# Mutating a minibinder against a bacterial histidine kinase domain

The site posed a problem of mixed chemistry: a largely helical surface on which arginines, carboxylates and histidines lay beside small apolar patches. A binder had to accommodate both signs of charge while covering those patches. The target was a bacterial protein annotated as containing a signal transduction histidine kinase subgroup 3 dimerisation and phosphoacceptor domain. All structures and changes in binding came from computation, and none was measured.

Target sequence: MGAHFNVSLDLPHAGTIASRIVRFVETRSGSEGDGDGELVRIAEEIHDALVGCSMSGENPPEAEARELRERVAALARELVDRIEAVGAAHDRLGQHVRNLFECLELGEEGAEISLRAGEDPSSIQRPV

Starting binder, 87 residues: SSEEEIRELREAMRALFAQINILLILRRQLKRRMREAKRRAGREDRPEVREEIRELEKGLEELRDLMDELEELFDRVWRRLKRARAQ

A model of the two together, with the target as the first chain:
């Protein structure tokens, strides 16, 4: 039975996923030939937004949590648009994007948008 | 008790998240310094600048390894927390 987790319960996890996205993007885009840095900038903005929420046991008010979710989702959509535009799609990056959207309670969108970010559909539907 | 285990796991996750964030911020600073050093090397190729670049690369590698270790630990703690809440 699948219970949905709200953003306030998953903020530390979402923030850690954002950290992985930043590191992945920096490793692939900053090595050679990439002078733009837009993927890194957007990924860092996602991470900074999630770090801005307190981790010391305080959950943000529901309205603030909803606004954070919407902002992070918008940034993540922009990131995927840029991934496609520069040809940076990758299976691992797609997995991170899907996991981020799941933490935002947007799992349906996450399953679709992760394919645009490069997640290999054969790895998603592995037989038992 | 299950409630005590959940509280302890949440505290561990907060601590690991804070550590990972600090390391990521430091990583951004080191990468910024690396770009600046590479610009100087492009203008004037001096041994002291090359050595700075090498030292920054080593620091970034060590930071990556530590971050990988902390993120693996965070994942184990998170999976344990998820299981504890399902009970």
């Amino acid at each position: 039975m699948g219970a949905h987790f709200n953003v306030s319960l998953d903020l530390p996890h979402a923030g850690t996923i954002a950290s992985r996205i930043v590191r992945f993007v920096e490793t692939r885009s900053g090595s050679e030939g990439d002078g733009d840095g837009e993927l890194v900038r957007i990924a860092e903005e996602i991470h900074d937004a999630l770090v801005g929420c307190s981790m010391s046991g305080e959950n943000p008010p529901e309205a603030e949590a909803r606004e954070l979710r919407e902002r992070v989702a918008a940034l993540a959509r922009e990131l995927v648009d840029r991934i496609e535009a520069v040809g940076a799609a990758h299976d691992r990056l797609g997995q991170h994007v899907r996991n981020l959207f799941e933490c935002l309670e947007l799992g349906e969108e996450g399953a679709e948008i992760s394919l645009r970010a490069g997640e290999d559909p054969s790895s998603i539907q592995r037989p038992v | 008790s299950s409630e005590e285990e959940i509280r302890e796991l949440r505290e561990a996750m907060r601590a690991l998240f804070a550590q990972i964030n600090i390391l990521l911020i430091l990583r951004r600073q080191l990468k910024r310094r690396m770009r600046e050093a590479k610009r100087r090397a492009g203008r004037e190729d001096r041994p002291e600048v090359r050595e700075e670049i090498r030292e920054l690369e080593k620091g970034l590698e060590e930071l990556r390894d530590l971050m990988d270790e902390l993120e693996e630990l965070f994942d184990r703690v998170w999976r344990r927390l998820k299981r504890a809440r399902a009970q």

The binder's first helix lay against target Pro12, Ser19, Val22, Glu26, Glu44 and His47, while its second faced target His13, Thr16, Arg20 and Arg23. A script chose the mutations. Each design was built on and compared with the incumbent, the best design up to that point.

## Design 1: R64L

Binder Arg64, in the second helix, made a backbone hydrogen bond to target Arg23. Leucine here lowered predicted affinity, and no reliable bound arrangement emerged. A backbone bond need not depend on the side chain, so the contact did not explain the loss, although leucine may have suited these charged surroundings poorly.

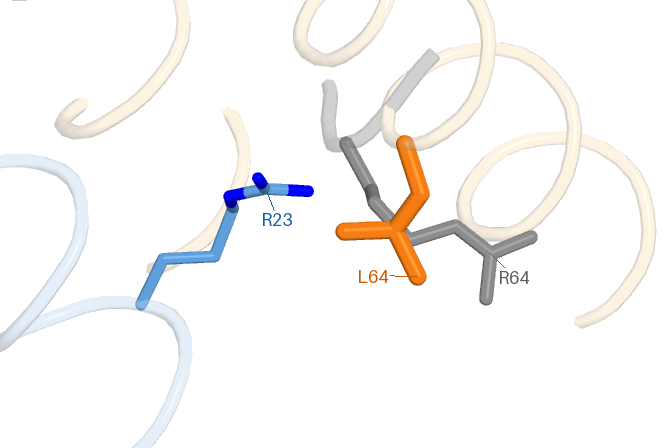
R64L beside target Arg23, with the old side chain in gray, the new one in orange and target residues in blue. These views use one predicted model apiece and draw its polar contacts as dashes; some don't hold up in repeat predictions, and the text doesn't count them.

## Design 2: K31G and D75K

Binder Lys31, in the first helix, formed a salt bridge with target Glu26, and Asp75, in the second, formed one with target Arg20. The double mutation was disfavored by the calculation and left the binding mode uncertain. Glycine removed a charge partner and lysine set a positive charge near an arginine; either could have been responsible.

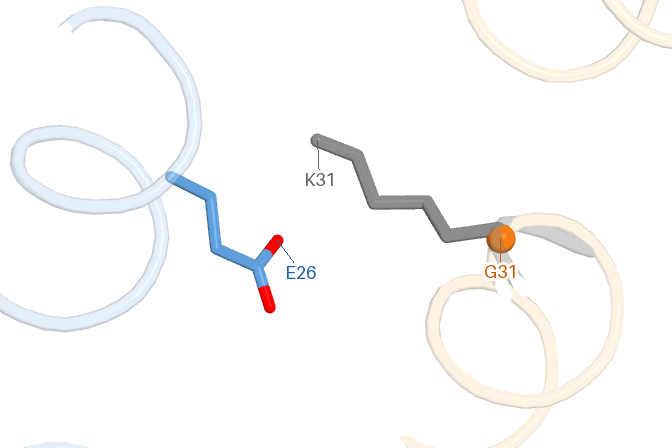
K31G near target Glu26, with the variant overlaid on the earlier pose.

## Design 3: R27H and D68N

Binder Arg27, in the first helix, paired with target Glu26 but also rested against the like-charged target Arg23, which binder Asp68 bridged from the second helix. Predicted affinity was about unchanged, and the incumbent stayed. His27 only grazed Glu26, as Asn68 did Arg23. Relief of repulsion may have offset the lost salt bridges.

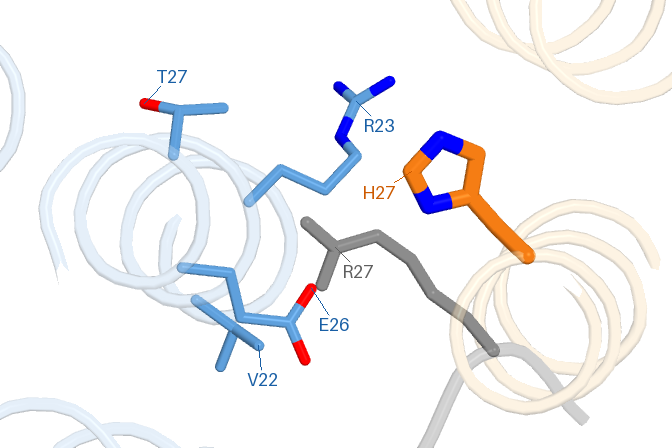
R27H with target Val22, Arg23, Glu26 and Thr27.

## Design 4: L26R and E71N

Binder Leu26 had no consistent target contact, whereas Glu71, in the second helix, hydrogen-bonded to target Ser19 and formed salt bridges with Arg20 and Arg23. Together the mutations were predicted to weaken binding, and the binder could not be placed reliably. Lost charge pairing or a disturbance of the binder around position 26 might have contributed.

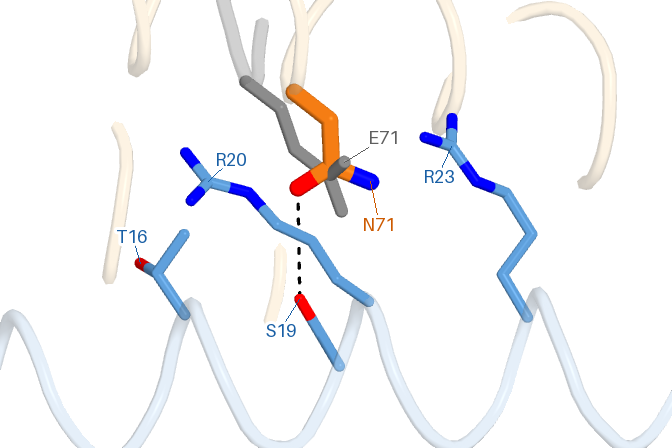
E71N with target Thr16, Ser19, Arg20 and Arg23.

## Design 5: D75P

Proline replaced binder Asp75, the salt-bridge partner of target Arg20. The calculation disfavored this design and gave no dependable complex. Proline lacks both the charge and the backbone amide hydrogen that a helix uses, so it may have distorted the second helix as well as removing the pairing.

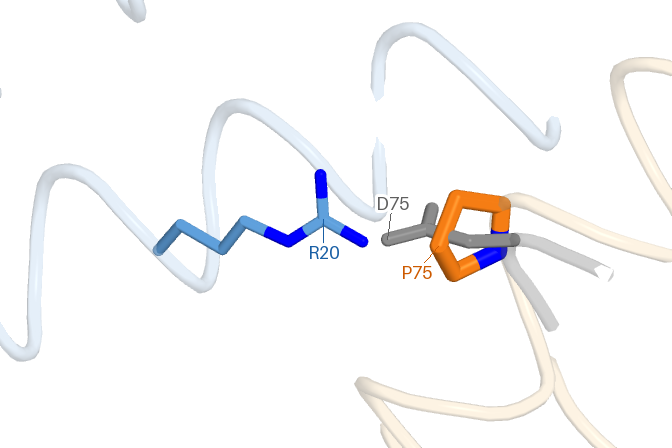
D75P near target Arg20, with the variant overlaid on the earlier pose.

## Design 6: L24Q

Binder Leu24, midway along the first helix, sat against target Ser19, Val22 and His47. Glutamine left predicted affinity essentially level and was not adopted. It brushed Ser19, Val22 and Arg23, while binder Phe74 lost contact with target Pro12. Close apolar packing at position 24 appeared dispensable.

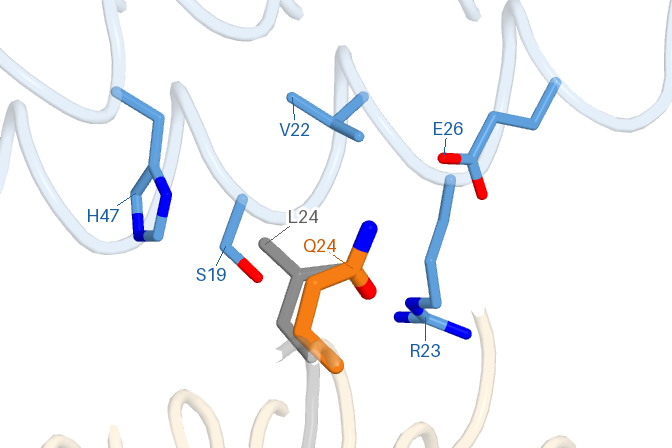
L24Q with target Ser19, Val22, Arg23, Glu26 and His47.

## Design 7: L24N

The shorter asparagine was next put in place of binder Leu24, facing the same target residues. The calculation was indifferent, so leucine remained. Asn24 kept contact with target His47, Phe74 again left target Pro12, and binder Arg27 no longer lay close to target Arg23. This partly polar patch seemed to tolerate either amide.

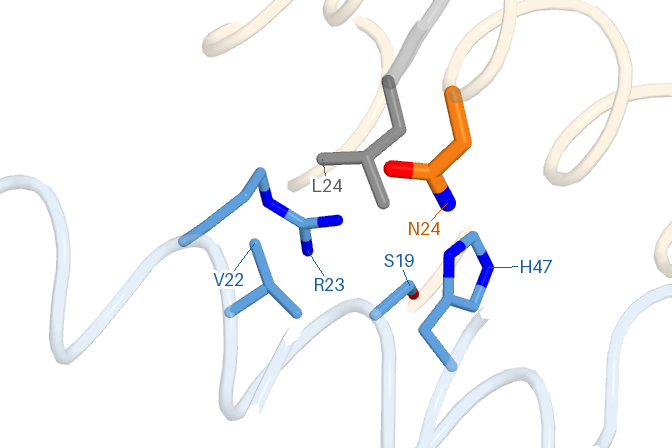
L24N with target Ser19, Val22, Arg23 and His47.

## Design 8: K31E

This mutation reversed the charge of binder Lys31, which leaned on target Glu26 in a salt bridge. Predicted affinity was lower, with no trustworthy placement of the binder. Facing carboxylates would be expected to repel, and both this design and the one containing K31G were consistent with a need for positive charge here.

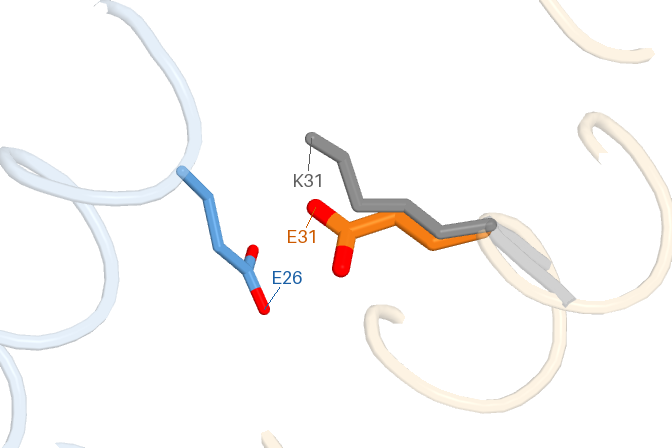
K31E near target Glu26, with the variant overlaid on the earlier pose.

## Design 9: N21S

Binder Asn21, in the first helix, hydrogen-bonded to target His47. Serine was predicted to strengthen binding greatly, and this design became the incumbent. Ser21 retained the hydrogen bond, while binder Arg27 lost its close approach to target Arg23. The smaller side chain may have let the helix seat better, though the contacts hardly accounted for so large a gain.

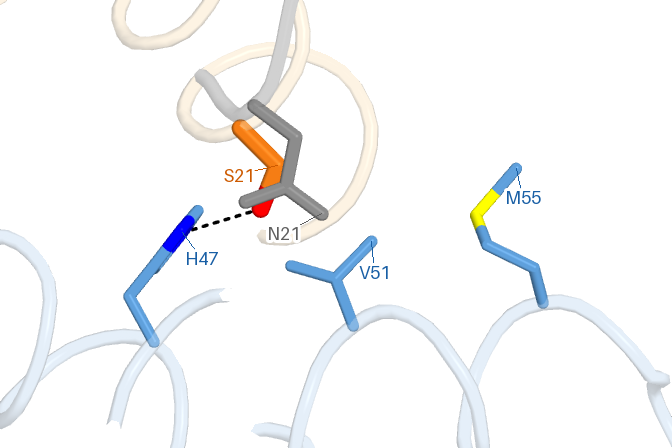
N21S with target His47, Val51 and Met55.

## Design 10: M13Y and R27K

In the incumbent's first helix, Met13 touched target His13 and Arg27 formed a salt bridge with target Glu26. The new pair was predicted to diminish binding sharply. Tyr13 reached target Leu9 as well as His13, and Lys27 kept the bridge but lay near target Arg23; binder Phe74 lost target Pro12. Tyrosine's bulk or renewed repulsion could have been the cause.

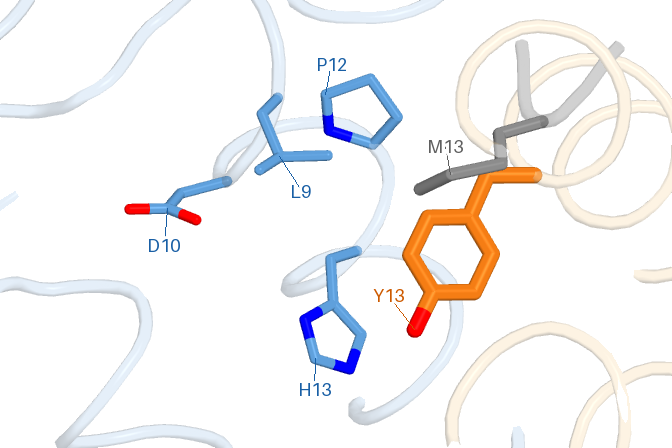
M13Y with target Leu9, Asp10, Pro12 and His13.

## Design 11: R27F and W78N

Binder Arg27 paired with target Glu26, and Trp78, late in the second helix, lay against target His13. Predicted affinity was higher with both replaced, and both mutations were carried forward. Phe27 rested on target Arg23, while Asn78 only skimmed His13. Binder Arg28 gained contact with target Val22, Lys31 hydrogen-bonded to the backbone of target Glu26, and Arg35 formed a salt bridge with that glutamate. An aromatic ring can lie along arginine without charge repulsion, but neither mutation was tested alone.

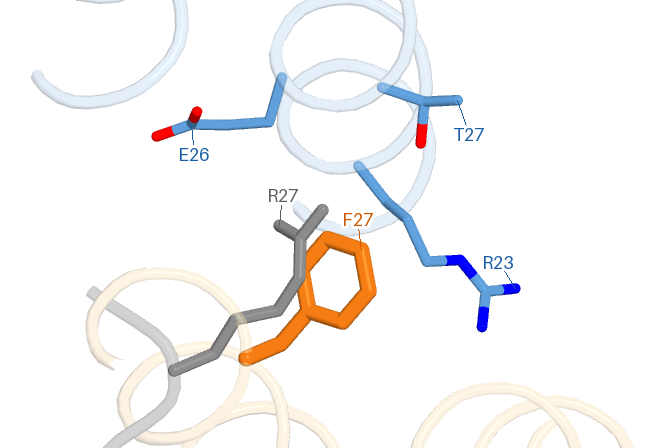
R27F with target Arg23, Glu26 and Thr27.

## Design 12: R10Q and R28Y

In the first helix, binder Arg10 hydrogen-bonded to target Ser8, while Arg28 touched target Val22 and Glu26 and formed a salt bridge with Glu44. The calculation strongly disfavored this combination. Gln10 made only glancing contact with target Ser8 and Leu9. Tyr28 still met Val22 and hydrogen-bonded to Glu44, but the binder's Phe27 lost target Arg23 and its Arg35 lost Glu26. A neutral hydrogen bond may have been a poor substitute for charge pairing, although R10Q could also have contributed.

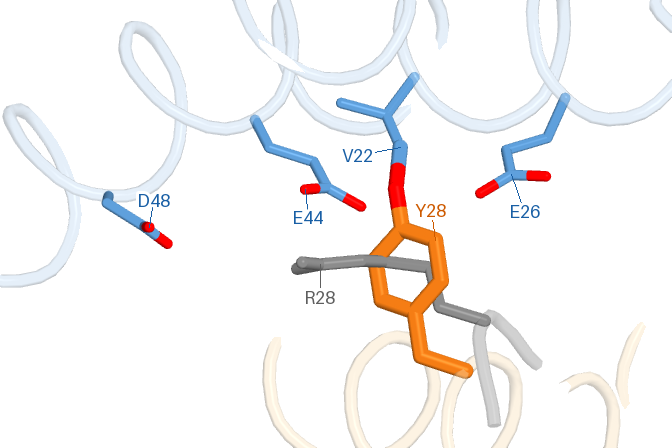
R28Y with target Val22, Glu26, Glu44 and Asp48.

## Design 13: R28H

Binder Arg28, spanning target Val22, Glu26 and Glu44, was now mutated on its own. Predicted affinity was far lower, and the bound arrangement became uncertain. Histidine is shorter and mostly neutral, so this result supported the inference that the acidic patch needed a long, positively charged side chain.

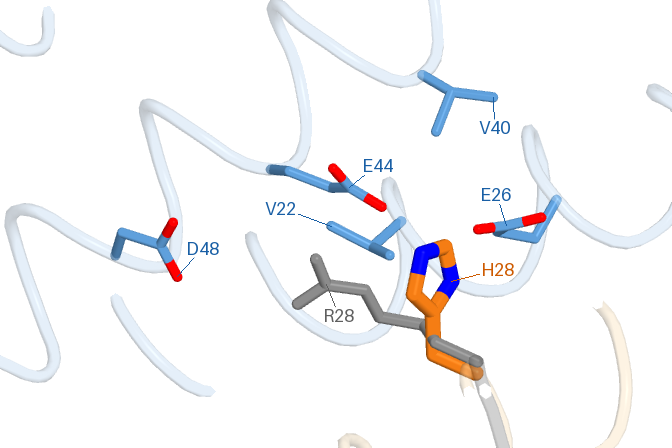
R28H near target Val22, Glu26, Glu44 and Asp48, with the variant overlaid on the earlier pose.

## Design 14: F27M

Methionine replaced binder Phe27, which lay on target Arg23. The change was predicted to weaken binding. Met27 held no persistent target contact, and the contacts that binder Arg28, Lys31 and Arg35 had gained in design 11 disappeared, although Lys31 regained its salt bridge to target Glu26. The rigid ring may have helped position this stretch of helix.

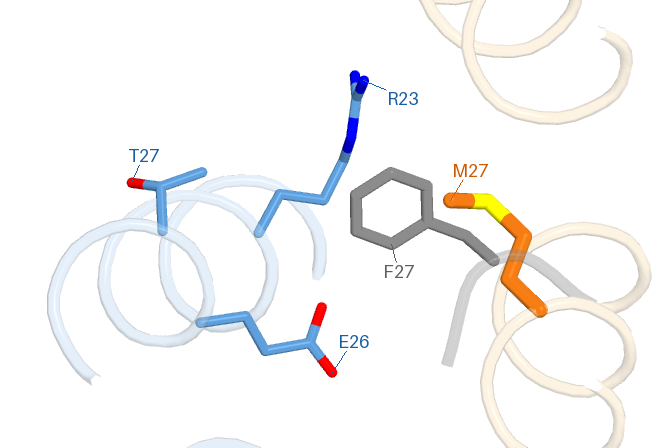
F27M with target Arg23, Glu26 and Thr27.

## Design 15: I25F

Binder Ile25, in the first helix, made no regular contact with the target. Phenylalanine was favored by the calculation and entered the incumbent. It too lacked a consistent target contact in this design, so the interface offered no explanation; an effect on the binder's own helix was possible.

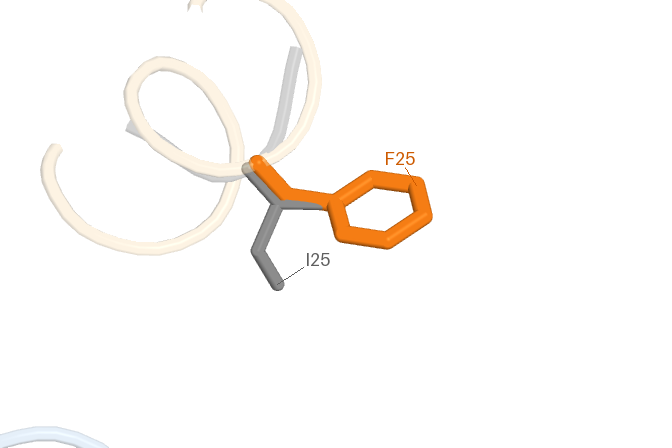
I25F, with no target residue close enough to be drawn.

## Design 16: R64D and E71N

Binder Arg64 by now only brushed target Arg23, while Glu71 formed salt bridges with target Arg20 and Arg23. The two mutations were predicted to boost binding, and both were kept. Asp64 made a salt bridge and a backbone hydrogen bond to Arg23, and Asn71 lay against Arg20 and hydrogen-bonded to it. Binder Met13 regained target His13, while Phe27 left Arg23. Aspartate may have taken over the pairing given up at position 71, a compensation absent from design 4, but the individual effects were not resolved.

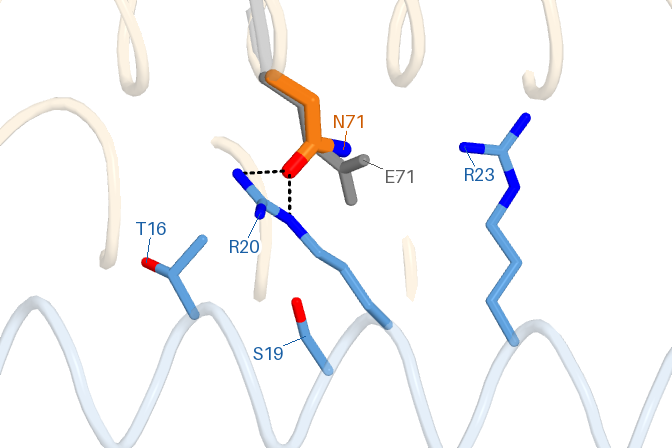
E71N with target Thr16, Ser19, Arg20 and Arg23.

## Design 17: F17Y

Binder Phe17, in the first helix, occupied a mostly apolar patch of target Pro12, Gly15, Leu50, Val51 and Ser54. Adding a hydroxyl made predicted affinity much lower. The binder shifted, and Tyr17 met target Thr16, Ser54 and Met55 and hydrogen-bonded to His47. Binder Ser21 lost its bond to His47, while Met13 and Phe74 lost target His13 and Pro12, respectively. The patch probably could not accommodate the hydroxyl.

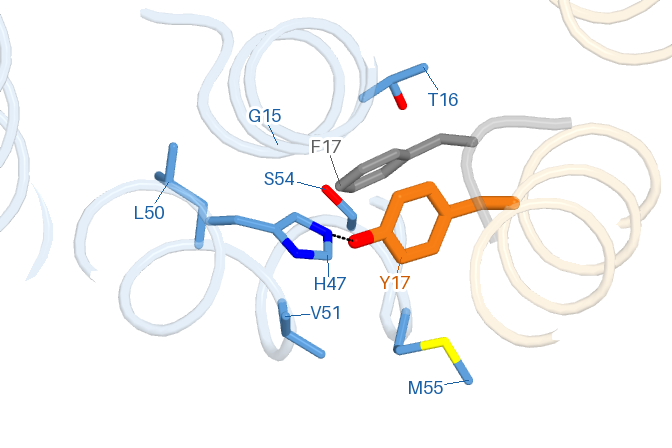
F17Y with target Gly15, Thr16, His47, Leu50, Val51, Ser54 and Met55.

## Design 18: S21Q

Glutamine lengthened the side chain at binder Ser21, the hydrogen-bond partner of target His47. This was predicted to diminish binding. Yet Gln21 bonded to both His47 and target Ser19, and binder Phe17, Phe27 and Asn78 gained contacts with target Met55, Arg23 and His13, respectively, while Met13 lost His13. Added contacts thus did not ensure a gain. With serine ahead of both asparagine and glutamine, small size seemed to matter.

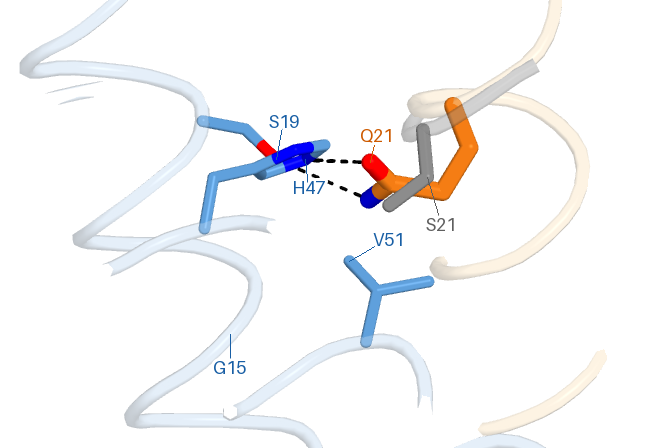
S21Q with target Gly15, Ser19, His47 and Val51.

## Design 19: F17Y and S21Q

This design replaced both binder Phe17, on the apolar patch, and Ser21, at target His47. It was heavily disfavored by the calculation. Both new residues hydrogen-bonded to His47, and Tyr17 again moved toward target Thr16 and Met55. Binder Arg10, Ala18 and Phe27 gained contacts with target Glu58, Met55 and Arg23, respectively, but Met13 and Phe74 lost the same partners as in design 17. Glutamine evidently did not rescue the displaced ring.

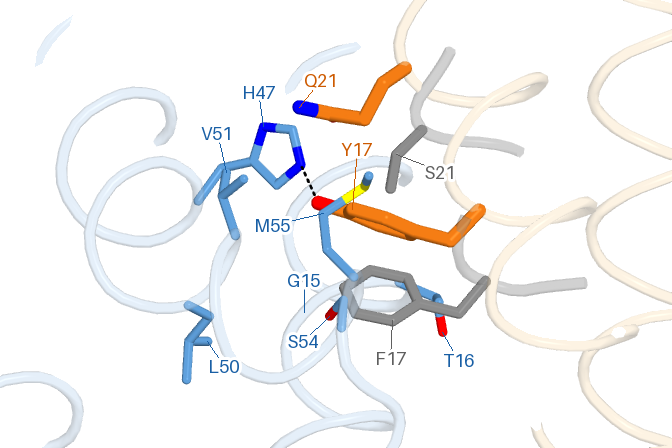
F17Y and S21Q with target Gly15, Thr16, His47, Leu50, Val51, Ser54 and Met55.

## The resulting binder

Design 16 was the best overall, carrying N21S, I25F, R27F, R64D, E71N and W78N. Its predicted affinity was far higher than the starting binder's, and its interface was modelled with confidence. In this final model, Phe25 did touch target His47.

Final sequence: SSEEEIRELREAMRALFAQISILLFLFRQLKRRMREAKRRAGREDRPEVREEIRELEKGLEELDDLMDELNELFDRVNRRLKRARAQ

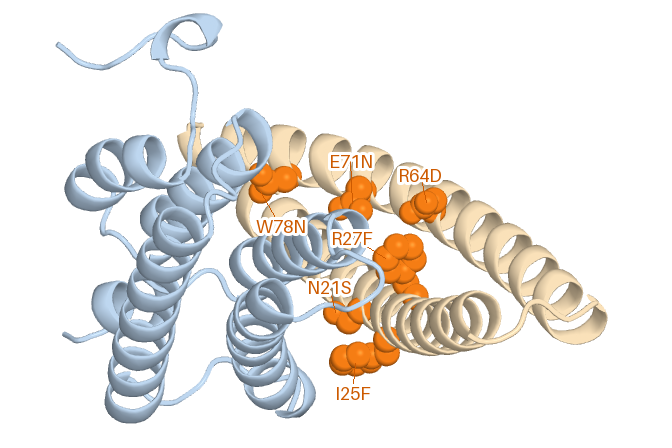
The final complex, with the target in pale blue, the binder in pale orange and side chains that differ from the start as orange spheres.

## What the predictions favored at this site

On the binder's first helix, the predictions favored phenylalanine at position 17 for the patch around target Pro12, Leu50 and Val51, and a small hydrogen-bonding serine at 21 for target His47. They favored arginine at 28 for target Glu44 and Asp48, and lysine at 31 beside target Glu26. Phenylalanine was preferred at 25 and 27 for less certain reasons, while position 24 tolerated polar amides.

On the second helix, the favored arrangement met target Arg23 with aspartates at 64 and 68, and target Arg20 with asparagine at 71 and aspartate at 75. Phe74 covered target Pro12, His13 and Thr16 but was never mutated.

The predictions argued against a hydroxyl on the ring at 17, larger amides at 21, loss of positive charge at 28 or 31, methionine at 27, leucine at 64 and proline at 75.